# Designing a minibinder against invasion protein IalB

The target is invasion protein IalB, from bacteria of the order Hyphomicrobiales.

Target sequence: MRMKFTAALLALFSTALAPFQANAQLSLTGVVRSQHGGWAVVCDTPAGAPGEQCILRQSFLAADRPEMGLTIVAIKTTDGKAKLLRVIAPLGVLLYVPLDGGKNWLGGLSLTIDGNNLGKVPFVRCFNDGCYAEVPLDSTVRIAGKDVMLEDALSNGKRAIFAVFDTVDAEKAGVGFDVDLTGFGEGFKALQ

Starting design, a 64-residue minibinder: MVEMEKLTPEEYEEFLKSLSEEERESLENFGKDVDPDNVSGYYVIRIRAEDGKNYYFVQPILKR

Here is the predicted structure of the unmutated complex.
């Protein structure tokens, strides 16, 4: 199946949140259905939607950069065919800056789980509420020498570091977000 | 323009053959150390830059 995940999911998510003050009041437009550690199942029925839509969400501030916020969302598509991790970073982060003809690049989202460096993915698009990076949850990652799904790495992990980059001339320091994974697995299962 | 496509291993081999040397050298993998024997397919994200060049990001899918 040749599915265009990113475009369809972005349009659906943006439509659910976009029309009003949604990006400024995201937490106020949805109802917390359940709480699993720091992870909330948040549900909403937007006007005109065929039914209730739920996401798993947590927002974070950088330890040394309190003006920088990051929102991590895990979703299941309505057709049940895809599961995505979506990371929303502030406007101004570097999306994808190729260097040396693409042999290297700056920016994107760096992900480490329990000390295992999983690599980087680009931010592909910005909206009013931030810049979006998406990773399918059935993507394979290596944890302690074993290949597992990203969903399982997040569900069974203890701690992750999500890092973003906001300048090309910084001294290589990214903005790191220390993420407690307690409750992710329970919360994601509760999404139906 | 950004586009994601799910490829079988056979389609991925054909995708690699279609790339220029420059595109192949710039190809990025999330999960870079993953054993290919554990892979059932690949997500490929294409980013088309304003210079007309394509940049590709690959995310292997775990074999069930």
């Amino acid at each position: 199946m040749r599915m265009k995940f990113t475009a369809a999911l972005l349009a659906l998510f943006s439509t659910a949140l976009a029309p009003f003050q949604a990006n400024a009041q995201l937490s106020l437009t949805g109802v917390v259905r359940s709480q699993h550690g720091g992870w909330a199942v948040v549900c909403d029925t937007p006007a005109g939607a065929p039914g209730e839509q739920c996401i798993l969400r947590q927002s974070f501030l950088a330890a040394d950069r309190p003006e920088m916020g990051l929102t991590i969302v895990a979703i299941k598509t309505t057709d049940g065919k895809a599961k995505l991790l979506r990371v929303i970073a502030p406007l101004g982060v570097l999306l994808y800056v190729p260097l040396d003809g693409g042999k290297n690049w700056l920016g994107g989202l760096s992900l480490t789980i329990d000390g295992n460096n999983l690599g980087k993915v680009p931010f592909v698009r910005c909206f009013n509420d931030g810049c979006y990076a998406e990773v399918p949850l059935d993507s394979t990652v290596r944890i302690a020498g074993k290949d597992v799904m990203l969903e399982d790495a997040l569900s069974n992990g203890k701690r992750a570091i999500f890092a973003v980059f906001d300048t090309v001339d910084a001294e290589k320091a990214g903005v790191g977000f220390d993420v407690d994974l307690t409750g992710f697995g329970e919360g994601f299962k509760a999404l139906q | 323009m950004v586009e994601m496509e799910k490829l079988t291993p056979e389609e991925y081999e054909e995708f690699l053959k279609s790339l220029s040397e420059e595109e192949r050298e710039s190809l990025e993998n999330f999960g870079k150390d993953v054993d290919p024997d554990n892979v059932s397919g690949y997500y490929v994200i294409r980013i088309r830059a304003e210079d007309g060049k394509n940049y590709y990001f690959v995310q292997p899918i775990l074999k069930r």

The site on IalB consists mostly of strands, including Y96, W105, L118 to V121, E134 to P136, T140 to R142 and D147 to M149, with loop residues such as G102, P122 and D138 alongside. All structures and binding effects here are computed, not measured. Each candidate makes one mutation in the template, the best binder so far, and is compared with it.

1. Q: Binder loop residue N38 hydrogen-bonds to and rests against target D147. Is N38H a gain, a loss or neutral for binding?

A: A predicted gain, and N38H joins the template. Histidine makes the same kinds of contact with D147, while binder Y55 loses touch with target Y96. The ring may fit the aspartate better, but the contacts don't explain the improvement.

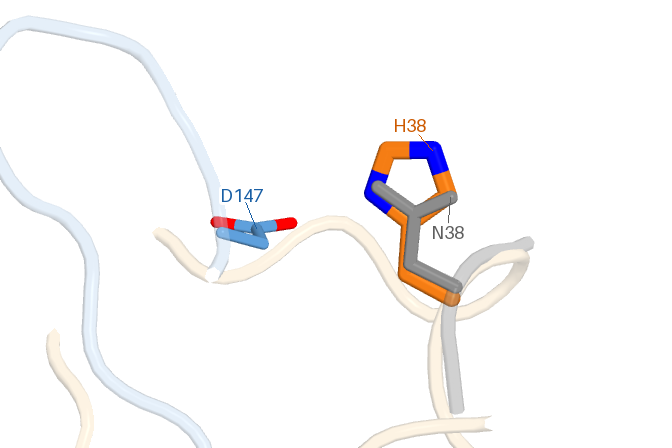
N38H beside target D147, with the old side chain gray, the new one orange and the target's residues blue. Only one of the repeated predictions is pictured each time, with dashes for its possible hydrogen bonds; the text follows the consensus of the predictions, so the two can differ.

2. Q: Binder F30 reaches from a loop into a hydrophobic patch that includes target L111, L118, V121, V135 and V141. Does the F30Q candidate bind less well than the template?

A: Yes, far less well by prediction. The binder can no longer be placed reliably on the target. A polar amide is probably a poor substitute for a phenyl ring among leucines and valines.

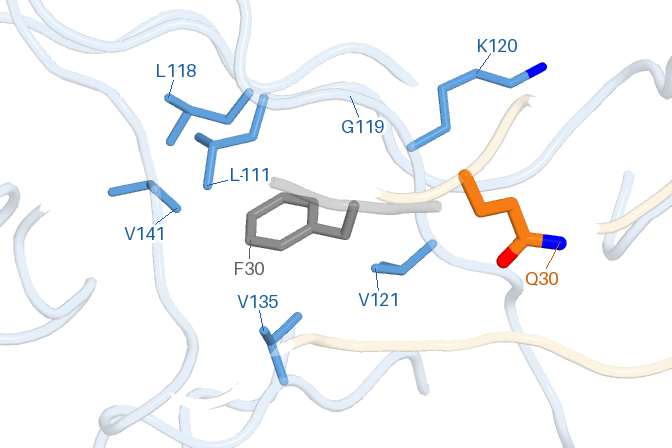
F30Q laid onto the earlier design's pose, with target L111, L118, V121, V135 and V141.

3. Q: Y43, on the binder's second strand, lies against target P136 and D138 and hydrogen-bonds to the latter. How would Y43A change the interaction?

A: It is expected to weaken it. No dependable bound arrangement emerges, plausibly because a methyl group can neither cover the proline nor donate a hydrogen bond to the aspartate.

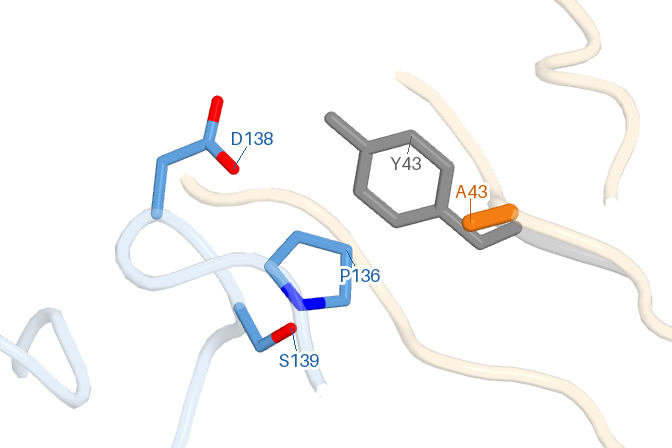
Y43A with target P136, D138 and S139.

4. Q: In the template, Q59 on the binder's third strand only grazes target V121, E134, V135, P136 and S139. Is Q59F a gain, a loss or neutral?

A: A large predicted gain, and Q59F is carried forward. The ring settles against target V121, V135, P136 and S139, probably filling a mostly nonpolar space that glutamine leaves loose. The binder also shifts: its V2 and M4 reach target E134, its F30 leaves target L111 and V135, and its G31 loses a backbone hydrogen bond with target L118.

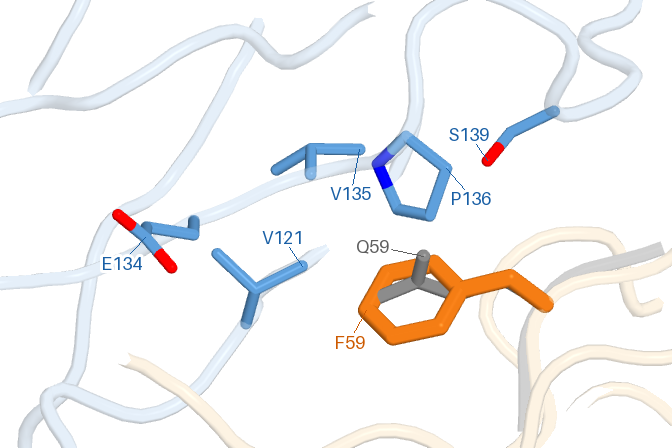
Q59F with target V121, V135, P136 and S139.

5. Q: Binder F57, also on the third strand, contacts target Y96, W105 and P122. Does F57W bind less well than the template?

A: Yes, its modelled binding is weaker. Tryptophan touches the same residues, so the contacts offer no explanation. The larger ring may simply fit less comfortably.

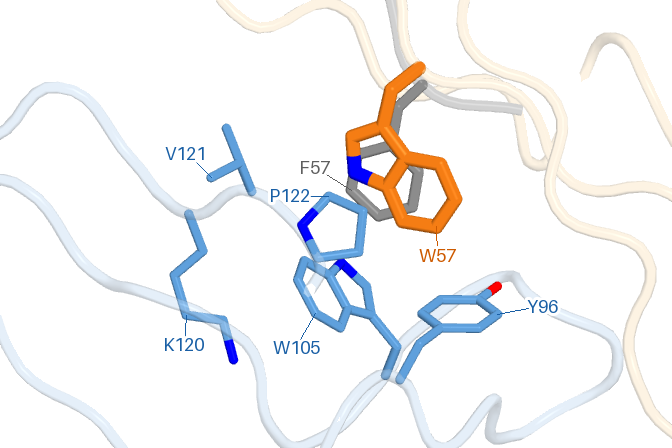
F57W with target Y96, W105 and P122.

6. Q: Binder Y43 still leans on target P136 and hydrogen-bonds to D138. How would Y43R change the interaction?

A: Little change is predicted, and the template keeps tyrosine. Arginine stays against P136 and forms a salt bridge with D138. Its long stem and charged tip seem to stand in for tyrosine's ring and hydroxyl.

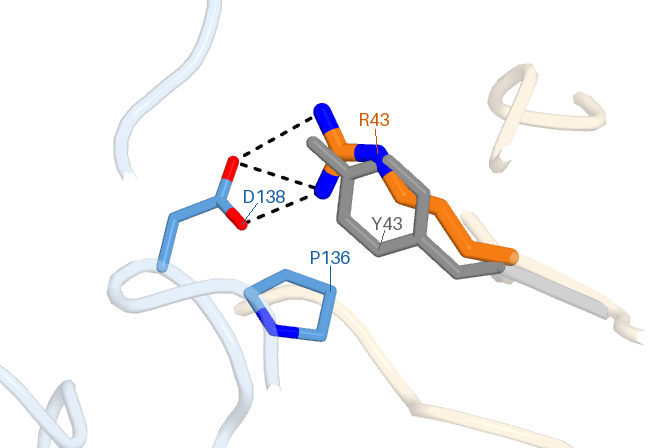
Y43R with target P136 and D138.

7. Q: A49, on the binder's second strand, just brushes target P98. Does A49R count as a gain, a loss or neutral?

A: A computed loss. Arginine only skims target G101 and finds no salt bridge. It may bring bulk and charge with nothing in return, though such sparse contacts leave the cause uncertain.

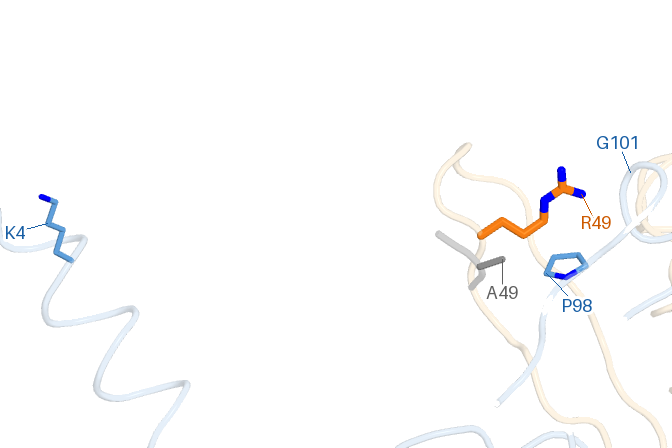
A49R with target K4, P98 and G101.

8. Q: M1, at the binder's N-terminus, has a hydrogen bond to target R125 involving the backbone. Does M1I bind less well than the template?

A: No, it is predicted to bind about as well, and methionine stays. The binder shifts, and isoleucine trades the R125 bond for contact with target F127. A chain end can probably accommodate either arrangement.

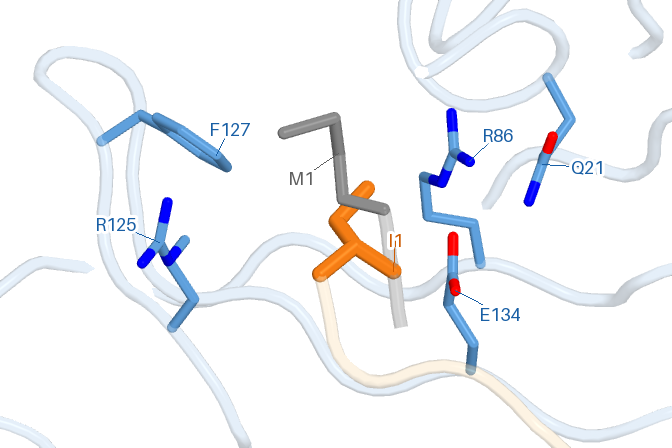
M1I with target R125, F127 and E134.

9. Q: At the binder's other end, R64 touches target M149 and sits near the positive charge of target K83. How would R64L change the interaction?

A: It likely wouldn't change predicted binding, so the template stands. Leucine makes no consistent target contact. Relief from charge repulsion may be offset by losing the M149 contact.

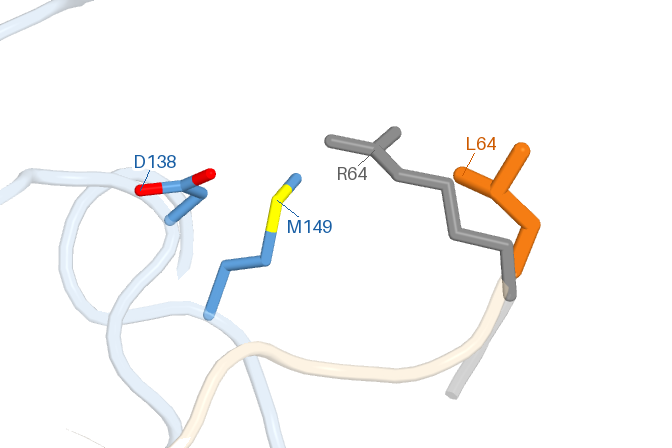
R64L with target D138 and M149.

10. Q: Y55, on the binder's third strand, lies across target Y96, P98 and G102. Is Y55I a gain, a loss or neutral?

A: A large predicted loss. Isoleucine keeps only Y96, and binder V2 lets go of target E134. A short, branched side chain apparently cannot span the proline and glycine surface that tyrosine's flat ring covers.

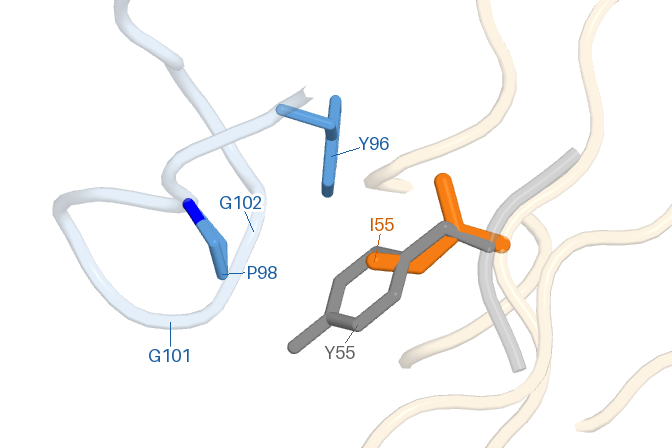
Y55I with target Y96, P98 and G102.

11. Q: Binder F30 now nestles against target L118, V121 and V141. Does F30Y bind less well than the template?

A: Yes, weaker binding is expected. Tyrosine hydrogen-bonds to the backbone of target K120 and touches K120 and V121, but leaves L118 and V141. Nearby, binder E28 stops packing against target W105, and binder D33 loses its bond to target R142. As with glutamine, polarity seems unwelcome: satisfying the hydroxyl may draw the ring off its patch.

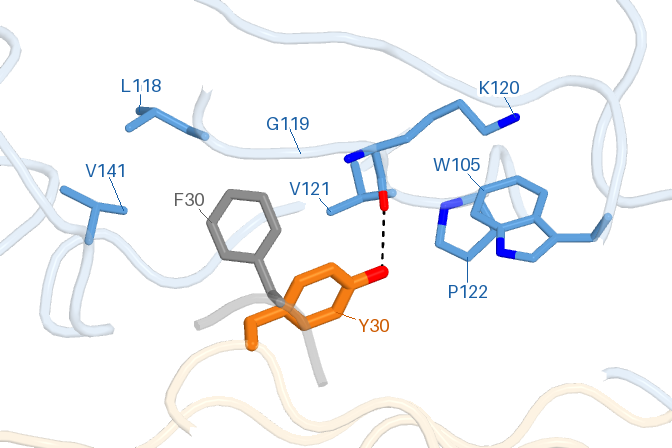
F30Y with target L118, K120, V121 and V141.

12. Q: Binder loop residue V34 rests on target T140, V141 and D147. How would V34H change the interaction?

A: Computed binding stays about level, and valine remains. Histidine makes only glancing contact with target T140, R142 and D147. Either valine's packing matters little, or new contacts elsewhere, such as binder I61 with target D138, compensate.

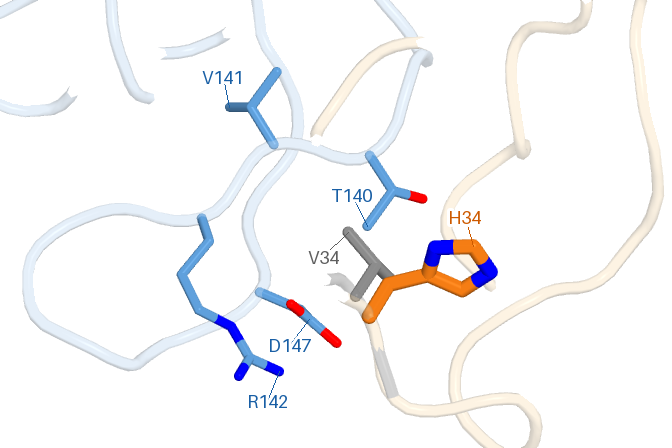
V34H with target T140, V141, R142 and D147.

13. Q: I61, on the binder's third strand, scarcely reaches target D138 and T140. Is I61Y a gain, a loss or neutral?

A: Neutral in the prediction, so it is not adopted. Tyrosine lies against D138 and the binder shifts. Laying a ring against a charged side chain probably buries little hydrophobic target surface.

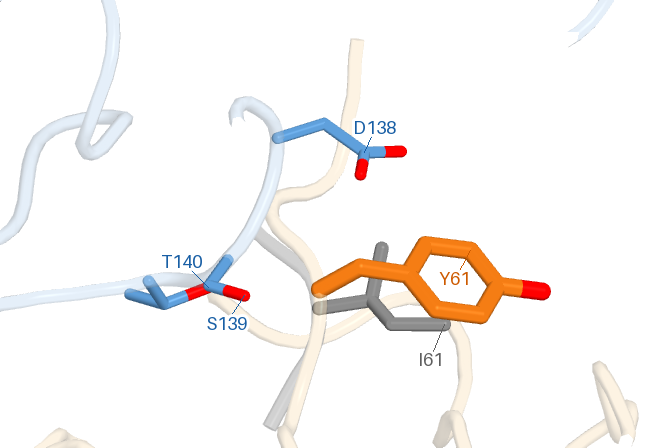
I61Y with target D138, S139 and T140.

14. Q: Binder Y43 touches target P136 and D138, with a hydrogen bond to the aspartate. Does Y43F bind less well than the template?

A: Yes, less well as modelled. Phenylalanine keeps P136 but loses D138, and the binder moves, taking its V2 and M4 off target E134. Together with the alanine and arginine candidates, this suggests that the position needs a polar partner for D138.

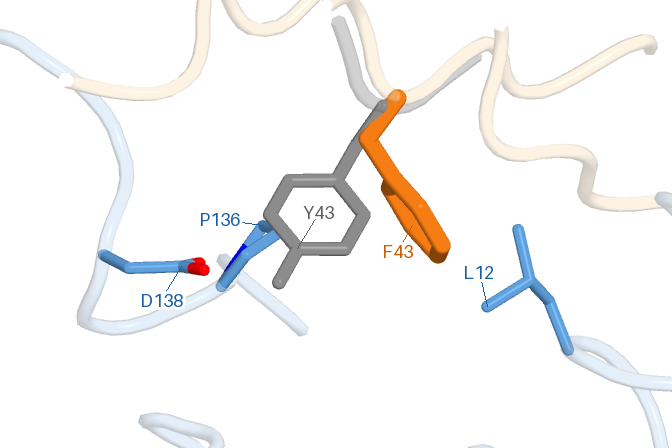
Y43F with target P136 and D138.

15. Q: L62, on the binder's third strand, makes backbone hydrogen bonds with target D138 and T140 and sits against T140, D147, V148 and M149. How would L62M change the interaction?

A: It is predicted to strengthen it, and L62M enters the template. The bonds and neighbors are unchanged, so they don't reveal why. Flexible, unbranched methionine may follow this surface more closely.

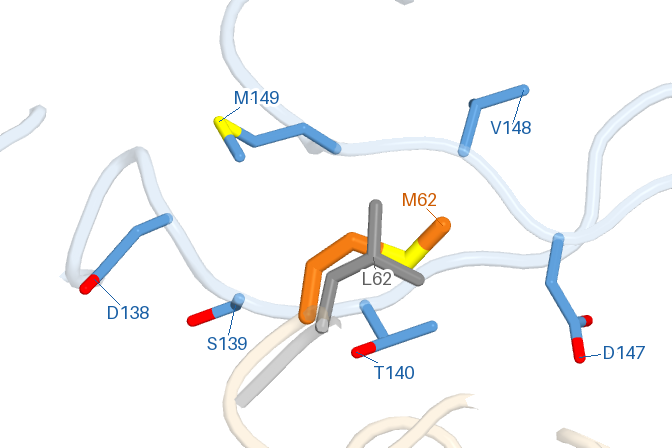
L62M with target D138, T140, D147, V148 and M149.

16. Q: Binder loop residue V39 has only faint contact with target T140. Is V39N a gain, a loss or neutral?

A: A large computed loss, with no trustworthy bound position. So light a contact hardly accounts for that. Valine may instead support the shape of the binder's own loop in a way that polar asparagine cannot.

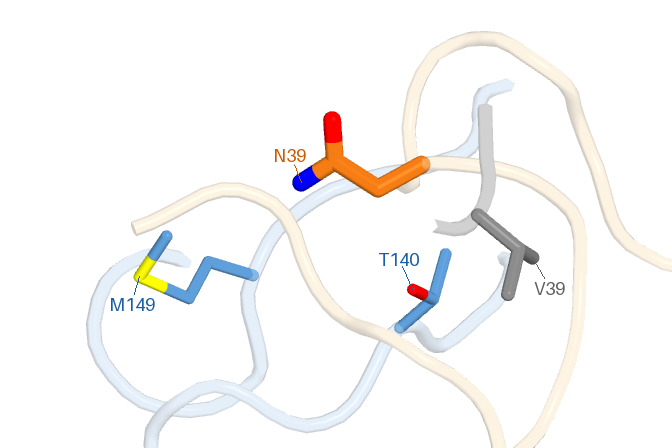
V39N laid onto the earlier design's pose, with target T140 and M149.

17. Q: Binder M62 has backbone hydrogen bonds with target D138 and T140 and contacts T140 and D147 to M149. Does M62P bind less well than the template?

A: Yes, predicted binding is far weaker. Only the M149 contact survives. Proline has no backbone NH to donate and cannot match the reach of leucine or methionine, which probably costs it both the bonding and most of the packing.

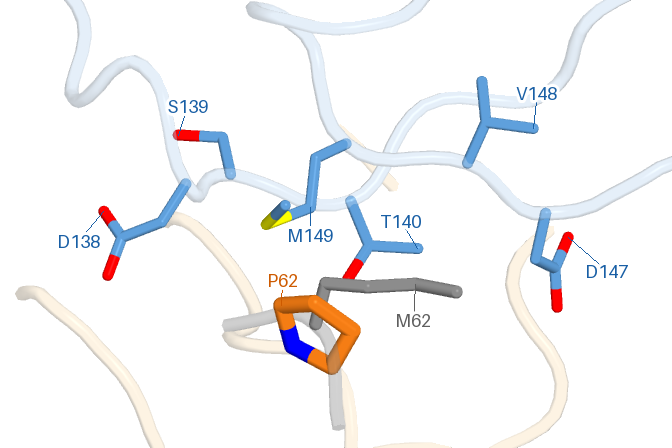
M62P with target D138, T140, D147, V148 and M149.

The best design combines N38H, Q59F and L62M. It is predicted to bind far better than the starting design, and its interface is modelled with confidence.

Final sequence: MVEMEKLTPEEYEEFLKSLSEEERESLENFGKDVDPDHVSGYYVIRIRAEDGKNYYFVFPIMKR

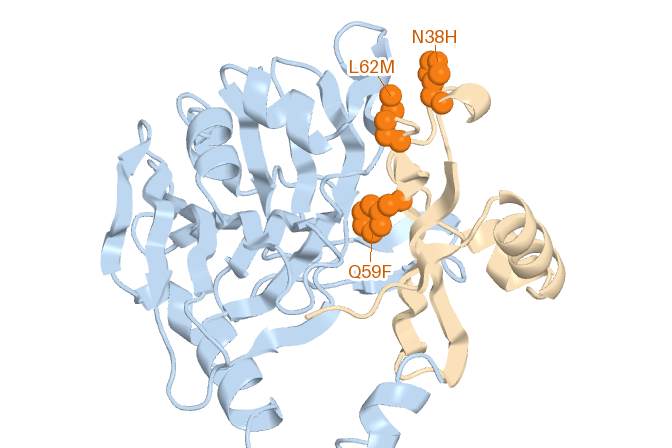
The final complex, with the target pale blue, the binder pale orange and the side chains changed by N38H, Q59F and L62M as orange spheres.

On IalB, the predictions favor a binder that lays aromatic rings over the nonpolar surfaces. That means phenylalanine at binder position 30 against target L118, V121 and V141, phenylalanine at 59 against target V121, V135 and P136, tyrosine at 55 across target Y96, P98 and G102, and phenylalanine at 57 beside target P122.

They also favor polar partners for the target's aspartates: tyrosine or arginine at binder position 43 for D138, and histidine over asparagine at 38 for D147. Binder position 62 does best with methionine, with its backbone free to hydrogen-bond, while positions 1, 34, 61 and 64 tolerate the substitutions tried.

In the binder, the predictions argue against polar groups at 30 or 39, losing the hydrogen-bond donor at 43, arginine at 49, isoleucine in place of the ring at 55, a larger ring at 57 and proline at 62.